Side-chain replacements in an antibody Fv directed at a DUF4286 family protein

The target was a DUF4286 family protein from Flavobacteriales: MISTMIIYNVTVSVDKSIVNDWLKWMRNDHVPEIISTKIFNKAQINRLITENDSGHTFAVSYSCKSMKDLHNYQVNYAPLLQQKHFKKFGDKAVAFRTIMEVIDIF

The starting binder was an antibody Fv: VH: EVQLVQSGAEVKKPGSSVKVSCKASGGTFIDGSISWVRQAPGQGLEWMGAIFLIGDATNYAQKFQGRVTITADESTSTAYMELSSLRSEDTAVYYCARIHFSLPYFAYWGQGTLVTVSS VL: NFMLTQPHSVSESPGKTVTISCTRSSGSIELYLVQWYQQRPGSAPTTVIYENDERPSGVPDRFSGSIDSSSNSASLTISGLKTEDEADYYCQSVELIKRHTIFGGGTKLTVL

Predicted complex (target, then binder):
Amino acid sequence: MISTMIIYNVTVSVDKSIVNDWLKWMRNDHVPEIISTKIFNKAQINRLITENDSGHTFAVSYSCKSMKDLHNYQVNYAPLLQQKHFKKFGDKAVAFRTIMEVIDIF
Amino acid sequence: EVQLVQSGAEVKKPGSSVKVSCKASGGTFIDGSISWVRQAPGQGLEWMGAIFLIGDATNYAQKFQGRVTITADESTSTAYMELSSLRSEDTAVYYCARIHFSLPYFAYWGQGTLVTVSS
Amino acid sequence: NFMLTQPHSVSESPGKTVTISCTRSSGSIELYLVQWYQQRPGSAPTTVIYENDERPSGVPDRFSGSIDSSSNSASLTISGLKTEDEADYYCQSVELIKRHTIFGGGTKLTVL
């Protein structure tokens, strides 16, 4: 039960010219690889809906049990996985990262 | 069991560069990172940066950005730290250290390499 | 990045208990994991506490770690002090977005 305590959120602003390629790669390759680390038990890709956005900003949220798990990911996996993303898309997909604690679920 | 063996002591002149090696043996080299930590005489530990041993993913402390280059050679299981534009303040013992897989601490340390910067 | 502040030195008699503090300058101490290292003269550091309060195999249970949210600090406590505990002690944590490792300034423990 309550197996999700921490959300690692990556908000990505994606250039219009590559959105379909980025979503395909995220869906088929990158998110599955991140899940394969066994650190995160859930991943979710959401498109941001805002008045100042053309619909090309996404929040990719990864759920894990604890800060211990997130520390393990950041130390042991994130460097290589983030490098893969940057090598493929460069500055056409710019990421902003936040760490959130789940306070309540209703 | 992982062992980290570093290259020998060096004496360098100001303005030059030094490159220290750190060879890993025992255990699996490819799944992890090597950090470089220095300690000036009578001073504390100072993290300089790290490399993941595959993929050349590097991370440098802001203080050393632009002067430090950390590399690795998987075929020889060796990491390297190069520090350029040396000054007398760079006189220190330089350690390599490896994080234990799945645990968040430096479980394995090299023996240290003394780098002396003097005219 | 944040800073970790330790006292420069502490001293205590054999058989007694000492506590070494490590205060984090920004960000909540309880959200980030703290490690403690022991360094004897001429030697590389070794880990005595990881993840705030866990001991690696082989570290005696008289070494313990704790955190205090109200003072935003971690503590290393050594009970039953022995002369071999005389060493420098460093706390350490990681800034998790940039993955920068930060050490405290170190504390020299003298066993009188």

The site consisted of a helical stretch of the target from M67 to Q83, together with nearby strand residues including R97, I99 and E101. Target residues carry no prefix here, while H: and L: mark the binder's heavy and light chains, each numbered sequentially rather than by an antibody scheme. All structures and binding effects described were computed, not measured. Each trial made one replacement in the best design so far, called the incumbent, and was judged against it.

In trial 1, when H:F52I was modeled, the complex was destabilized. The phenylalanine, in CDR-H2, had rested against N76, P79 and L80. The isoleucine variant could not be placed reliably on the target, so its contacts were unknown, but a smaller, branched side chain may have been unable to cover the surface that the ring had spanned. The starting design remained the incumbent.

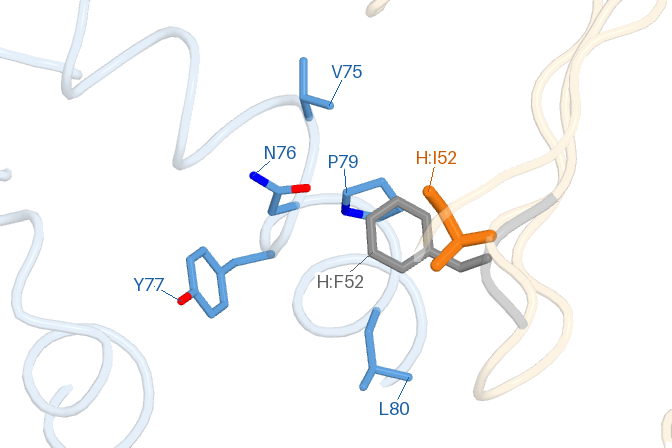
H:F52I beside target residues N76, P79 and L80, with the old side chain in gray, the new one in orange and the target's residues in blue. In every panel, a dashed line is a polar contact in that particular model; the description keeps to bonds found in a majority of the models.

Trial 2 checked L:I97N in silico, and it looked like a downgrade. This CDR-L3 isoleucine had lain against the strand residues R97 and I99, whereas asparagine yielded no dependable model of the complex. A polar amide was probably a poor partner for I99 and the aliphatic stem of R97. Isoleucine was kept.

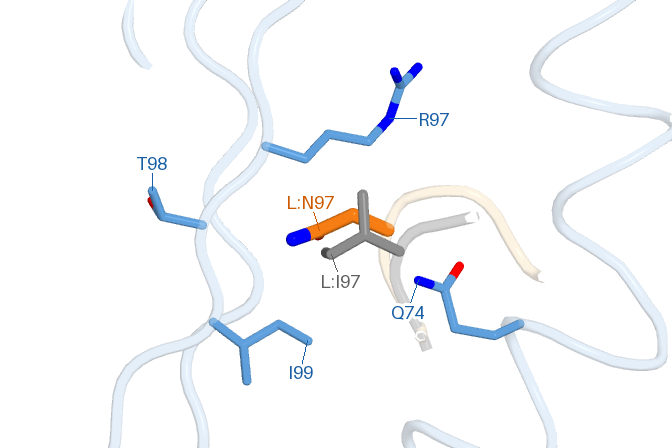
L:I97N with target residues Q74, R97, T98 and I99.

In trial 3, H:A57V was predicted to favor complex formation. Alanine at this CDR-H2 position had reached only P79; valine kept that contact and added Q83. Its two extra methyl groups plausibly filled space between residues one helical turn apart. The variant became the incumbent.

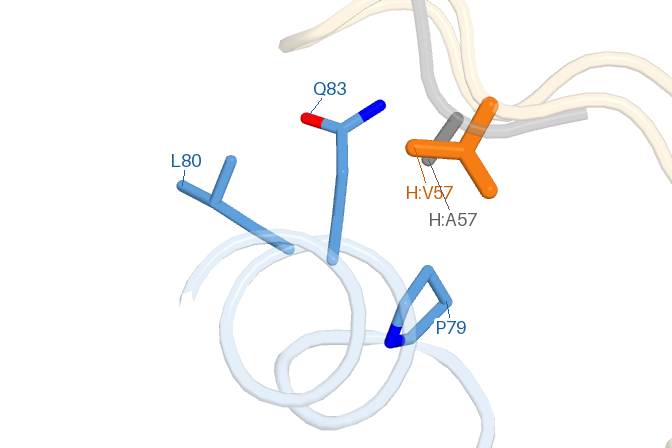
H:A57V with target residues P79, L80 and Q83.

When L:L31Y was modeled in trial 4, the complex was stabilized. The CDR-L1 leucine had only grazed M67 and E101. Tyrosine packed against both and formed a hydrogen bond to E101. It appeared to suit this mixed patch by offering a ring to the methionine and a hydroxyl to the glutamate, and it was carried forward.

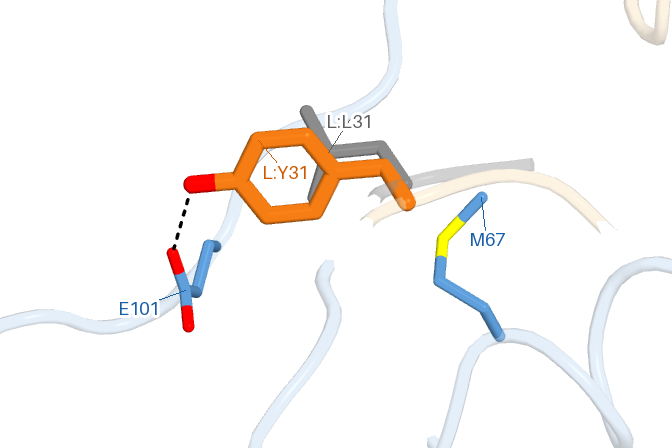
L:L31Y with target residues M67 and E101.

Checked in silico in trial 5, H:P104M looked like an upgrade. In the incumbent, this CDR-H3 proline made only marginal contact with H71, whereas methionine settled against both H71 and V75. Nearby, H:F101 gained packing and a backbone hydrogen bond with N76. The benefit could have come from the longer nonpolar side chain, from releasing proline's constraint on the loop, or from both. Methionine was retained.

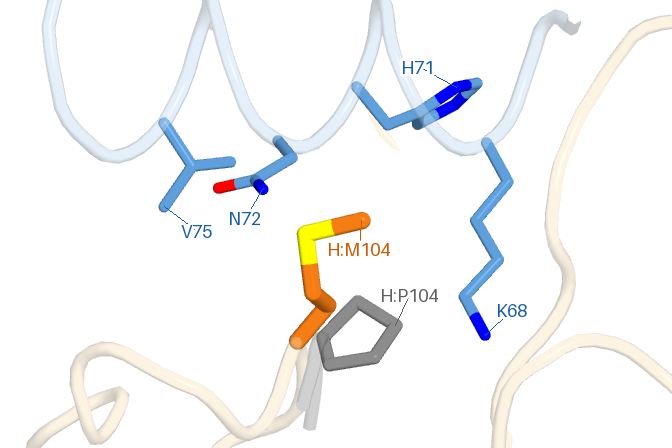
H:P104M with target residues K68, H71, N72 and V75.

In trial 6, the calculation indicated that H:S102G likely favored complex formation. The CDR-H3 serine had made no consistent contact with the target, but glycine formed a backbone hydrogen bond to N76. H:L103 gained one too, while H:F101 lost its own. In the light chain, L:Y32 now packed against H71, and L:L33 made a backbone hydrogen bond to it. Glycine allows backbone conformations that are costly for other residues, and this probably let the loop fit more closely around N76. The replacement joined the incumbent.

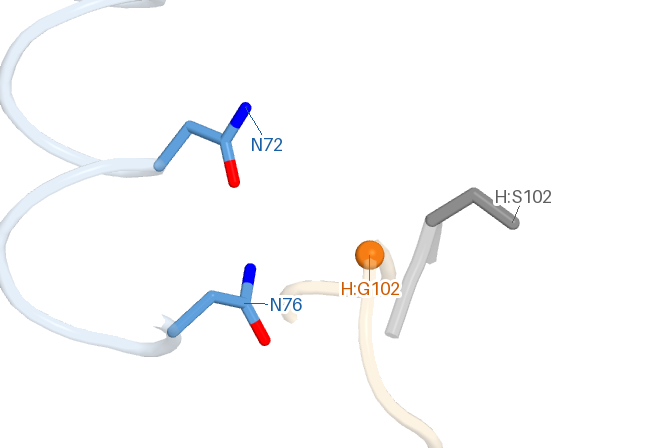
H:S102G with target residues N72 and N76.

When L:L33F was modeled in trial 7, the stability of the complex was essentially unaffected. Phenylalanine met K68 and H71 from CDR-L1, as leucine had. However, the backbone hydrogen bond to H71 disappeared, as did the bond from H:L103 to N76 and the contact of L:Y32 with H71. The larger ring may have offset these losses, but it brought no net gain, and leucine stayed.

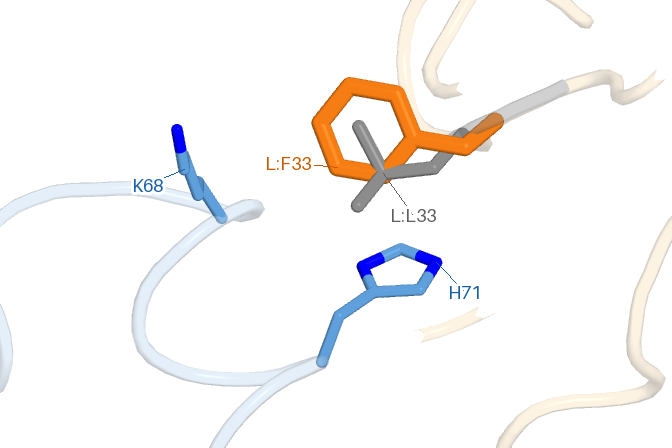
L:L33F with target residues K68 and H71.

Trial 8 examined L:L96Q in silico, and it looked like a severe downgrade. The CDR-L3 leucine had nestled among L70, H71, Q74 and I99, bridging helix and strand. Glutamine preserved the backbone hydrogen bond to Q74 but packed only against H71. The packing of L:Y32 and the backbone bond of L:L33, both with H71, were also lost. A polar amide seemed unable to replace leucine in this partly hydrophobic recess, and the incumbent stood.

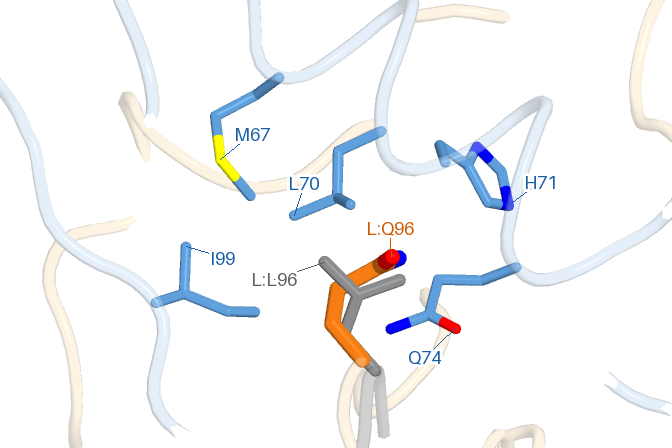
L:L96Q with target residues L70, H71, Q74 and I99.

In trial 9, L:V94L was computed to favor complex formation. This CDR-L3 valine had touched H71 in the starting design but by now had no persistent target contact. Leucine, one carbon larger, just brushed V75. So light a contact did not fully explain the improvement. The variant became the incumbent.

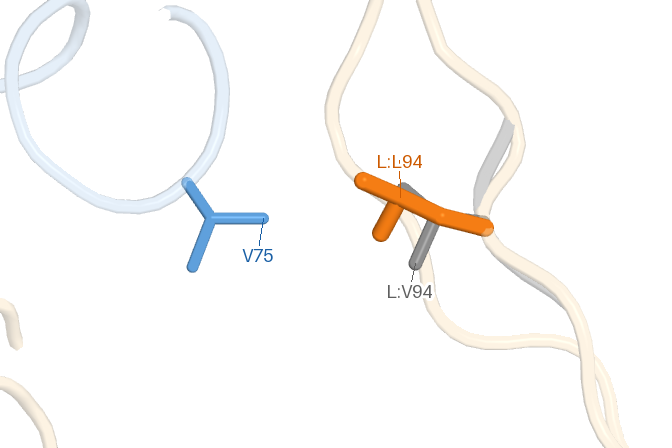
L:V94L with target residue V75.

When H:G102L was modeled in trial 10, the complex was destabilized. Leucine found no lasting partner on the target, and the backbone hydrogen bonds to N76 from both this position and H:L103 were lost. H:F101 regained its backbone bond to N76 but left Y77, L:Y32 left H71, and L:E51 gained packing against K68. Since serine and leucine both fared worse than glycine, the position seemed to need backbone freedom more than a side chain. Glycine was kept.

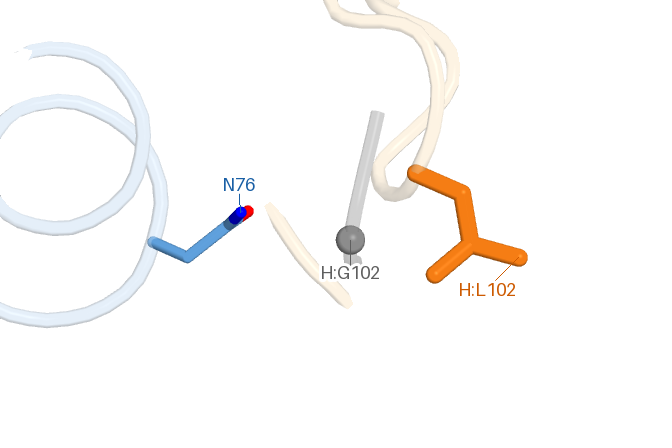
H:G102L with target residue N76.

An in silico check of H:H100L in trial 11 suggested neither gain nor loss. Histidine and leucine alike only skimmed N76 from this CDR-H3 position. Its side chain probably lay too far from the target for the change in polarity to matter, and histidine remained.

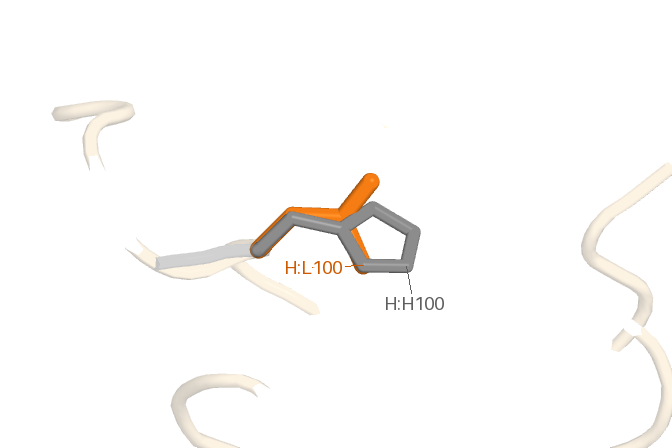
H:H100L, with no target residue close enough to be drawn.

In trial 12, H:F52Y was predicted to leave complex formation about the same. The incumbent's phenylalanine lay against N76 and P79, while tyrosine kept only P79. Taken with the poorer result for isoleucine, although that came in an earlier background, this suggested that an aromatic ring mattered here and an added hydroxyl offered little. Phenylalanine was retained.

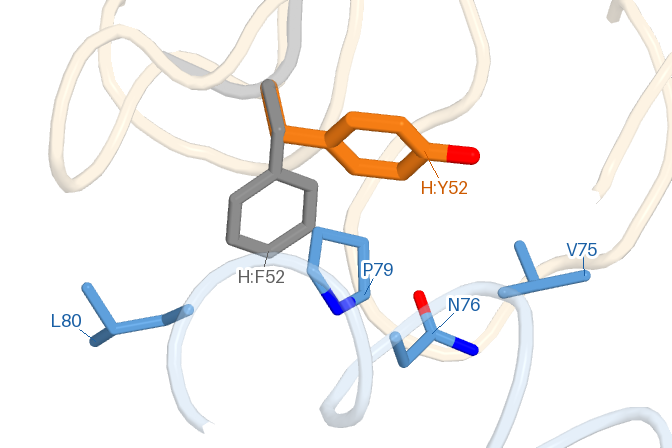
H:F52Y with target residues V75, N76, P79 and L80.

When L:L94M was modeled in trial 13, the complex was about as stable as before. Methionine made fuller contact with V75 than leucine had, yet this brought no advantage, perhaps because ordering a more flexible chain carries a cost. Either of these longer nonpolar residues seemed adequate, and leucine stayed.

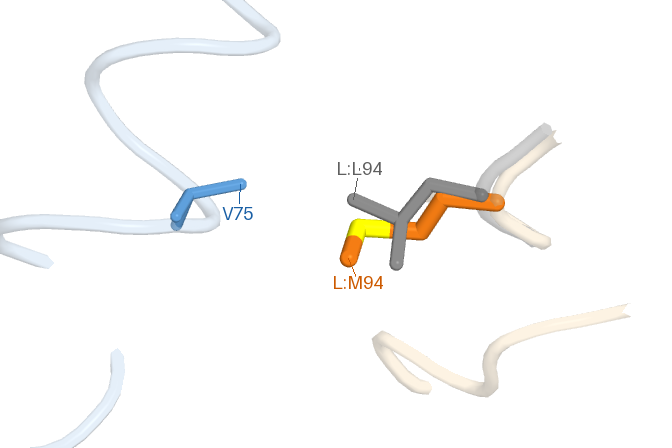
L:L94M with target residue V75.

Trial 14 tested H:F101L in silico, and it looked like an even exchange. The CDR-H3 phenylalanine had contacted N76 and Y77, whereas leucine reached N76 alone. The contact with Y77 therefore appeared to contribute little. The incumbent was unchanged.

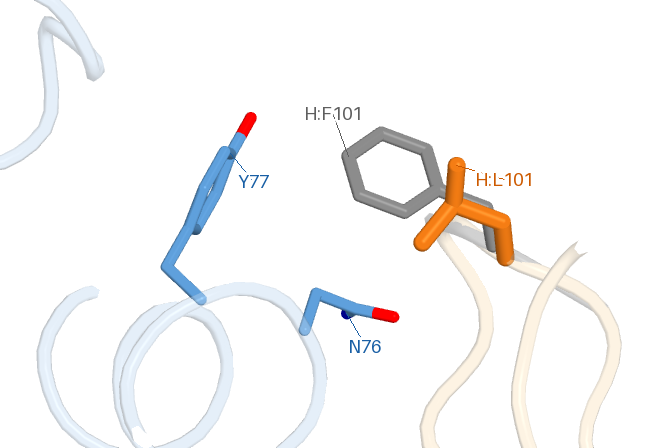
H:F101L with target residues N76 and Y77.

In trial 15, modeling indicated that H:L103T likely left complex formation unaffected. Threonine made the same backbone hydrogen bond to N76 as leucine. This CDR-H3 position apparently acted through its main chain, which would explain why a smaller, more polar residue served equally well. The replacement was not carried forward.

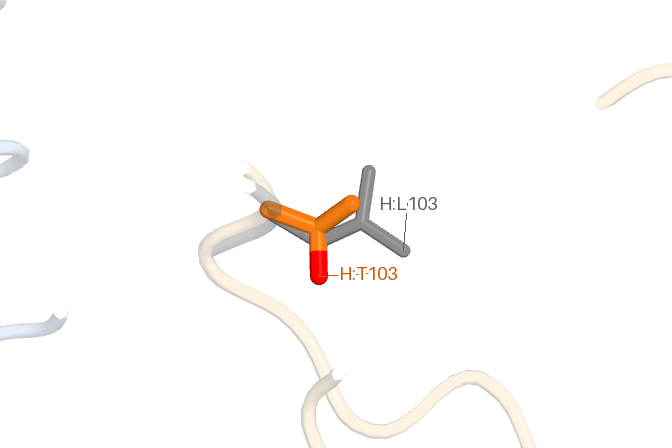
H:L103T in close-up, with no target residue drawn.

When H:F101R was modeled in trial 16, the stability of the complex was little changed. Arginine gave up phenylalanine's packing against N76 and Y77 and kept only a glancing contact with N76. With aromatic, aliphatic and charged residues all performing similarly, this side chain seemed not to be a major support of the interface. Phenylalanine remained.

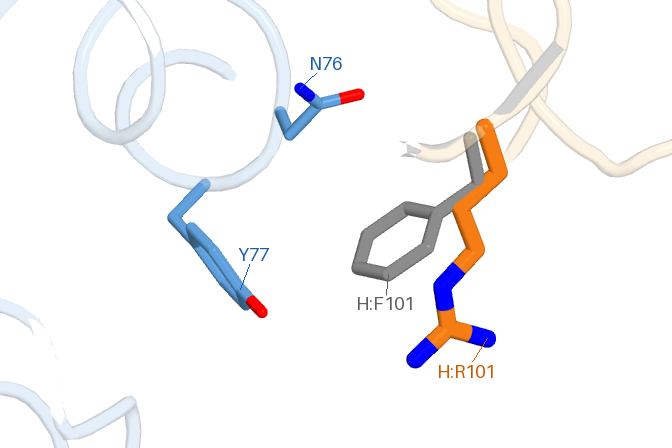
H:F101R with target residues N76 and Y77.

The best design overall was the incumbent established in trial 9, which carried H:A57V, H:S102G, H:P104M, L:L31Y and L:V94L. It was predicted to be a far better binder than the starting design, and its interface was modeled with confidence.

Its sequence was: VH: EVQLVQSGAEVKKPGSSVKVSCKASGGTFIDGSISWVRQAPGQGLEWMGAIFLIGDVTNYAQKFQGRVTITADESTSTAYMELSSLRSEDTAVYYCARIHFGLMYFAYWGQGTLVTVSS VL: NFMLTQPHSVSESPGKTVTISCTRSSGSIEYYLVQWYQQRPGSAPTTVIYENDERPSGVPDRFSGSIDSSSNSASLTISGLKTEDEADYYCQSLELIKRHTIFGGGTKLTVL

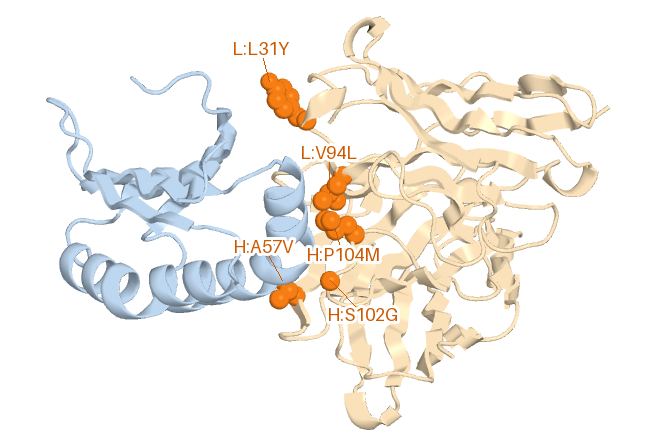
The whole final complex, with the target in pale blue, the binder in pale orange and the side chains that differ from the start as orange spheres.

Taken together, the predictions favored nonpolar side chains where the target's helical stretch met its strands. Leucine at L:96, whose replacement caused the largest predicted loss, filled the space among L70, H71, Q74 and I99, and isoleucine at L:97 covered R97 and I99. Tyrosine at L:31 supplied both packing and a hydrogen bond at M67 and E101. Along the helical surface, the models preferred an aromatic ring at H:52 against P79, valine over alanine at H:57 against P79 and Q83, methionine over proline at H:104 against H71, N72 and V75, and leucine or methionine at L:94 near V75. Around N76 they favored backbone hydrogen bonds from CDR-H3, with glycine at H:102.

The predictions argued against polar amides at L:96 and L:97, isoleucine in place of the ring at H:52, and either serine or leucine at H:102. They were indifferent to the replacements tried at H:100, H:101, H:103 and L:33, which appeared to leave more freedom in the choice of side chain.